Designing a minibinder against a Clostridiaceae DUF4375 protein

A binder at this site has to cover exposed methionines, leucines and aromatic rings while accommodating the charged side chains and backbone groups among them. Burying greasy surface pays, but burying a polar group without a partner costs. The target is a DUF4375 domain-containing protein from Clostridiaceae, and the binder has 68 residues. All structures and outcomes here are computed predictions, and none comes from an experiment.

Target sequence: MEKETCNIICIEKDQERNAIIELTENEDTVTIKFSVGELVLTKEGDNYFETLIKLREELEKMDIKLLCKGCCKNVYPSGMLLNMGAGRNAYTLIYGEQAKRNSLVDIFDTCLLDEYATIQEQSEYFENWILSLRR

Starting binder: DPFFNFDFFLEDHLFYLEDNGFTEEELEAFKKFAIEEYKKSKDVKKFRDKMYSVVRELIKEKQELLSQ

Each variant makes one substitution in the parent sequence, meaning the best design so far, and is compared with it.

Problem. What happens with E11→L, in the binder's first helix?

Solution. The substitution is predicted to be advantageous. Glutamate has no lasting contact with the target, whereas leucine rests against target Q98. It probably helps by covering the nonpolar part of that glutamine. L11 joins the parent sequence.

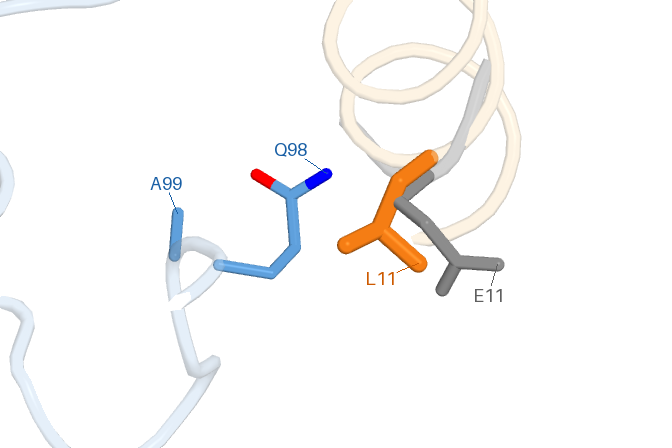
E11→L near target Q98 and A99, with the old side chain in gray, the new one in orange and target residues in blue. The close-ups each come from a single predicted structure, whose polar contacts are dashed; the text counts only contacts that most of the models share.

Problem. How does the neighboring substitution D12→L fare?

Solution. Predicted binding is greatly reduced. The aspartate lies against target S78 and M80, hydrogen bonding to S78 and to the backbone of G79 and M80. Leucine cannot make these bonds, which likely explains the loss, although the variant cannot be placed reliably on the target. D12 stays.

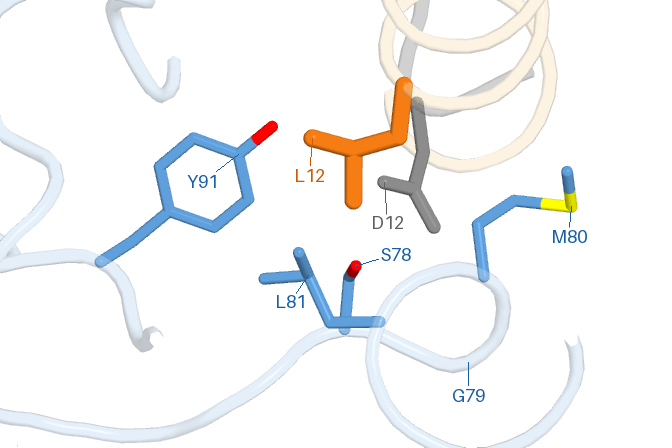
D12→L, laid onto the earlier design's pose, with target S78, G79, M80, L81 and Y91.

Problem. In the binder's third helix, what does R56→K do?

Solution. Predicted binding is essentially unchanged. Both side chains lie against target M84, suggesting that either long hydrocarbon stem can cover the methionine. The parent keeps R56.

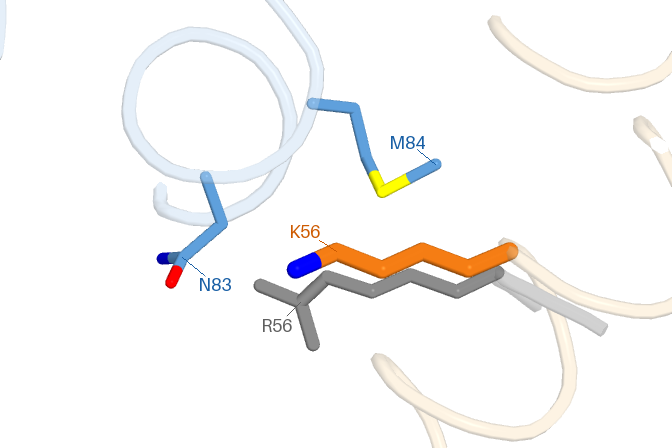
R56→K beside target N83 and M84.

Problem. F15→Y adds a hydroxyl to a ring in the first helix. What follows?

Solution. The change is predicted to be tolerated, without benefit. Phenylalanine contacts target Y91, K100 and R101. Tyrosine keeps Y91 and R101, loses K100 and hydrogen bonds to the backbone of A99, while binder F4 gains a backbone hydrogen bond to target R134. The gains and loss apparently balance, and F15 remains.

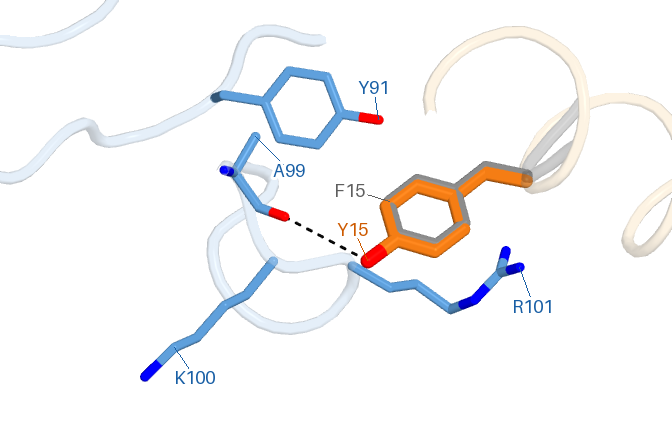
F15→Y with target Y91, A99, K100 and R101.

Problem. What is the effect of F3→N, in the binder's N-terminal loop?

Solution. This variant is predicted to bind more weakly. The ring covers target E127 and L131, but the smaller, polar asparagine only grazes E127 and I130. Lost nonpolar contact is the likely cost, and a hydrogen bond gained between binder R56 and the backbone of target N83 does not offset it. F3 is kept.

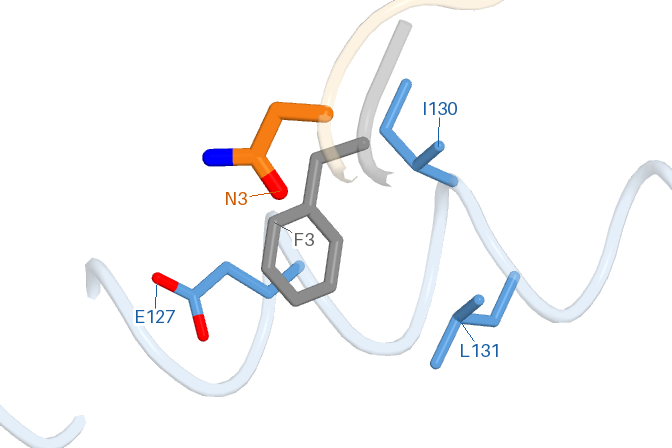
F3→N near target E127, I130 and L131.

Problem. How does the design respond to Y16→W, in the first helix?

Solution. It is predicted to bind more tightly. Tyrosine contacts target M80 and M84 and hydrogen bonds to the M84 backbone. Tryptophan gives up that bond but extends over L81 and G85 as well. Broader coverage of this greasy patch seems to outweigh both the lost bond and the contacts lost between binder F15 and target K100 and between binder V55 and target M84. W16 is carried forward.

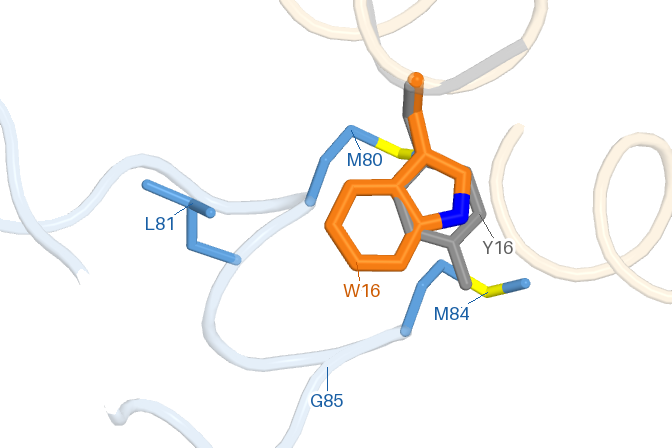
Y16→W with target M80, L81, M84 and G85.

Problem. What comes of the larger ring in F15→W?

Solution. Predicted binding stays about level. Tryptophan retains phenylalanine's contacts with target Y91 and R101, adds K100 and hydrogen bonds to R101 through its own backbone. The contacts do not explain why these additions bring no gain. F15 stays.

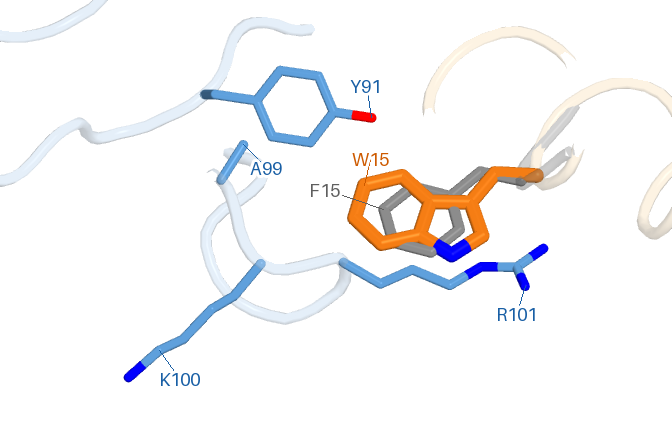
F15→W with target Y91, A99, K100 and R101.

Problem. Back in the N-terminal loop, how does F3→Y compare with its parent?

Solution. Tyrosine is predicted to be tolerated. It covers target E127 and L131 just as phenylalanine does. Together with the asparagine result, this suggests that the ring matters and an added hydroxyl does not. The parent retains F3.

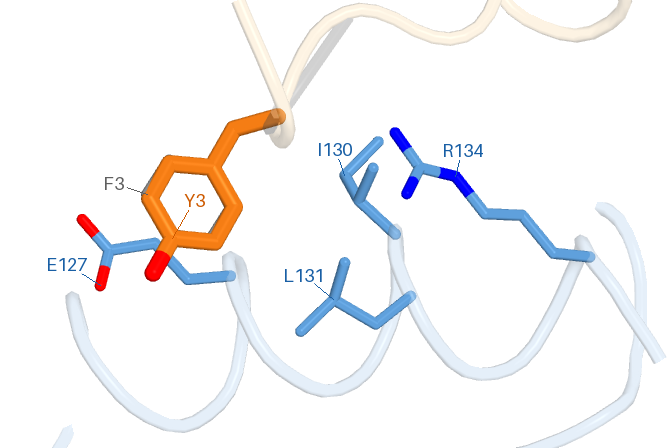
F3→Y with target E127, I130, L131 and R134.

Problem. E18→Q removes a charge from the first helix. What is the result?

Solution. There is no appreciable change in predicted binding. The salt bridge to target R101 becomes a hydrogen bond. A neutral partner may suffice because binder D19 also pairs with that arginine. E18 remains.

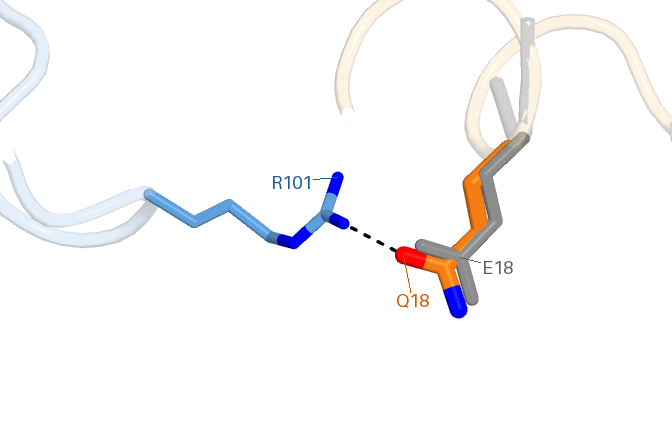
E18→Q beside target R101.

Problem. What does F4→Y do in the N-terminal loop?

Solution. It is predicted to be severely damaging. Either ring only brushes target I130 and R134, so direct contacts do not account for the drop. Binder N5 does lose contact with target L133, and the hydroxyl might disturb the loop's shape, but that is conjecture. F4 is retained.

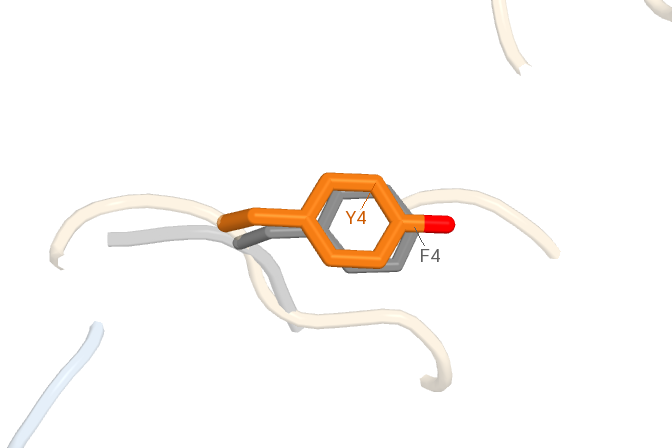
F4→Y, with no target residue close enough to be drawn.

Problem. F8→M puts a flexible chain in place of a ring in the first helix. How does it fare?

Solution. The variant is predicted to bind far worse. Phenylalanine sits among target S78, Y91, Q98, A99, F126 and W129. Methionine no longer reaches S78 or F126, and binder V55 loses contact with target M80. A broad, rigid ring probably fills this aromatic pocket more completely. F8 stays.

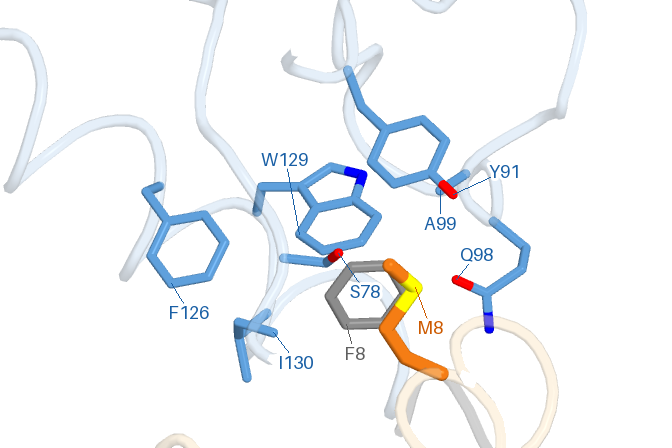
F8→M with target S78, Y91, Q98, A99, F126, W129 and I130.

Problem. What follows from shortening a side chain in the third helix with I59→V?

Solution. Predicted binding is about the same. Isoleucine only skims target M84, and valine has no persistent contact, so there seems little to lose. Elsewhere, binder V55 gains contact with target M84 while binder W16 loses target L81. I59 is kept.

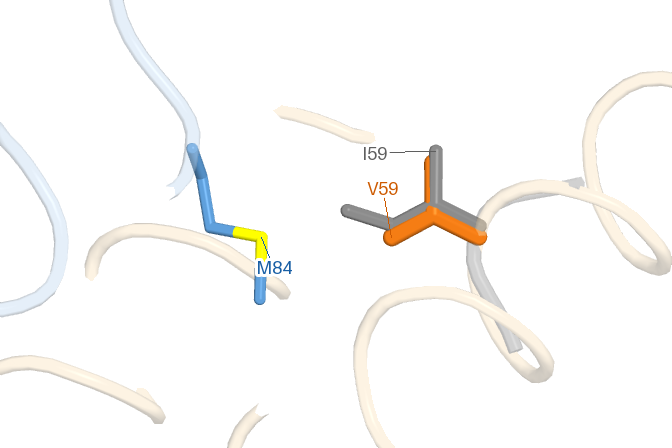
I59→V near target M84.

Problem. How does the branched, aliphatic replacement F15→I behave?

Solution. It is predicted to be tolerated. Isoleucine keeps the contact with target R101 but loses Y91, and binder N5 loses target L133. Every residue tried at position 15 lies against R101, which may be all that is needed here. The same N5 contact vanishes with F4→Y, so its loss alone is unlikely to explain that result. F15 remains.

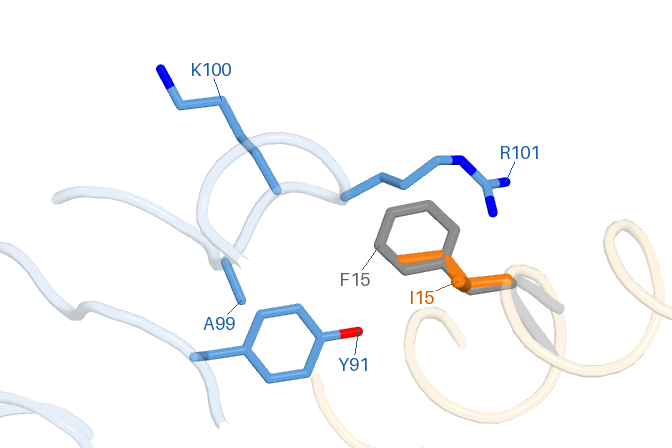
F15→I with target Y91, A99, K100 and R101.

Problem. What happens with N5→I, in the loop leading into the first helix?

Solution. The substitution is computed to be strongly unfavorable. Asparagine nestles against target I130 and L133, which might seem to invite a greasy residue, yet the isoleucine variant yields no dependable bound structure. The contacts offer no explanation, though asparagine can support loop shapes that a branched side chain resists. N5 stays.

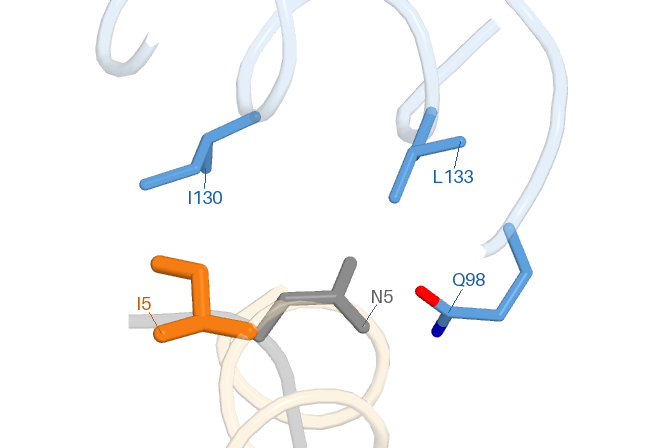
N5→I with target Q98, I130 and L133.

Problem. Near the binder's N-terminus, what does P2→K change?

Solution. Predicted binding is effectively unchanged. Both residues hydrogen bond to target R134 through the binder's backbone, so the side chain probably matters little. P2 is kept.

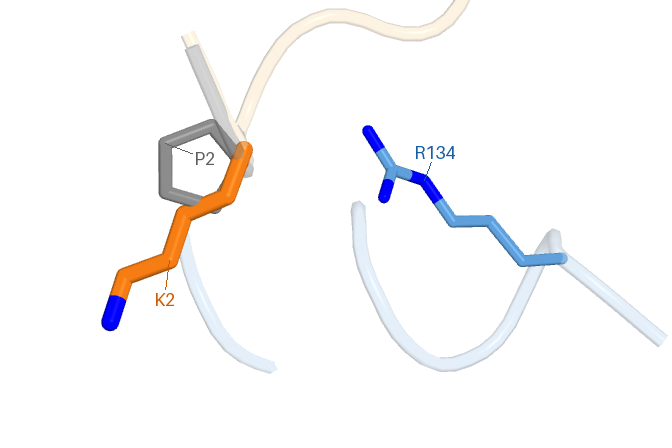
P2→K beside target R134.

Problem. What is the effect of V55→A, in the third helix?

Solution. It is computed to be favorable. Valine sits against target M80, while alanine only lightly meets M80 and M84. Direct contacts do not explain the gain. Alanine generally suits helices better than valine, and it may also leave more room around the methionines. A55 enters the parent sequence.

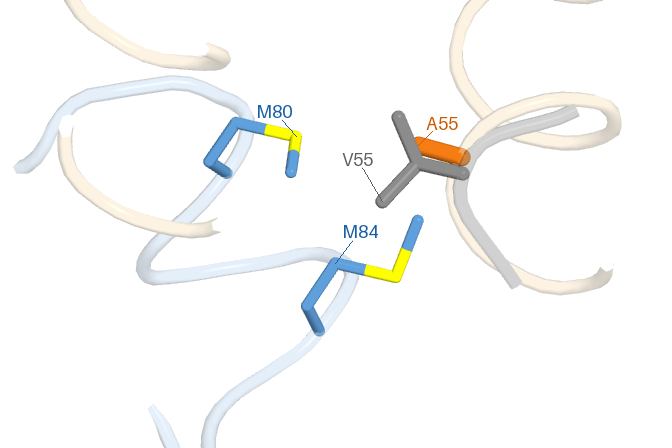
V55→A with target M80 and M84.

The best design overall combines E11→L, Y16→W and V55→A. It is predicted to bind far better than the starting binder, and its interface is modelled with confidence.

Final binder: DPFFNFDFFLLDHLFWLEDNGFTEEELEAFKKFAIEEYKKSKDVKKFRDKMYSVARELIKEKQELLSQ

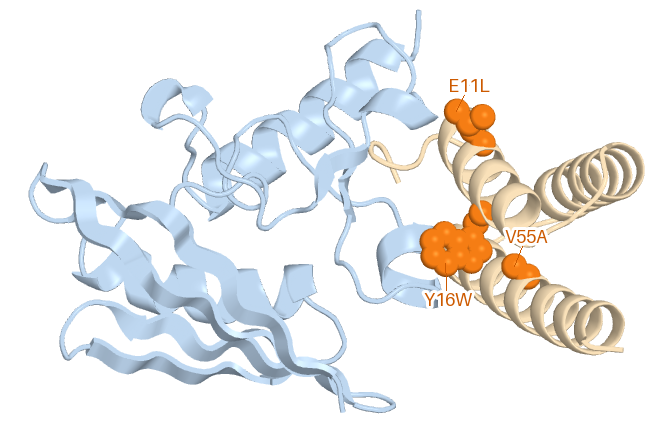
The whole final complex, with the target in pale blue, the binder in pale orange and side chains that differ from the start as orange spheres.

For this target, the predictions favor an interface built on the binder's first helix. They favor phenylalanine at position 8 in the pocket lined by target F126 and W129, aspartate at 12 bonding to target S78 and the nearby backbone, tryptophan at 16 across target M80, L81, M84 and G85, and leucine at 11 against target Q98. In the third helix, alanine is preferred to valine at 55, while Y52 (never varied) and a long side chain at 56 help cover the target's methionines. The binder's loop does best with an aromatic ring at 3, over target E127 and L131, and with F4 and N5 left intact.

The predictions leave latitude at binder positions 2 and 59, accept several bulky side chains at 15, and allow glutamate or glutamine at 18 opposite target R101. They argue against making D12 or N5 greasy, removing the ring from F3 or F8, and adding a hydroxyl to F4.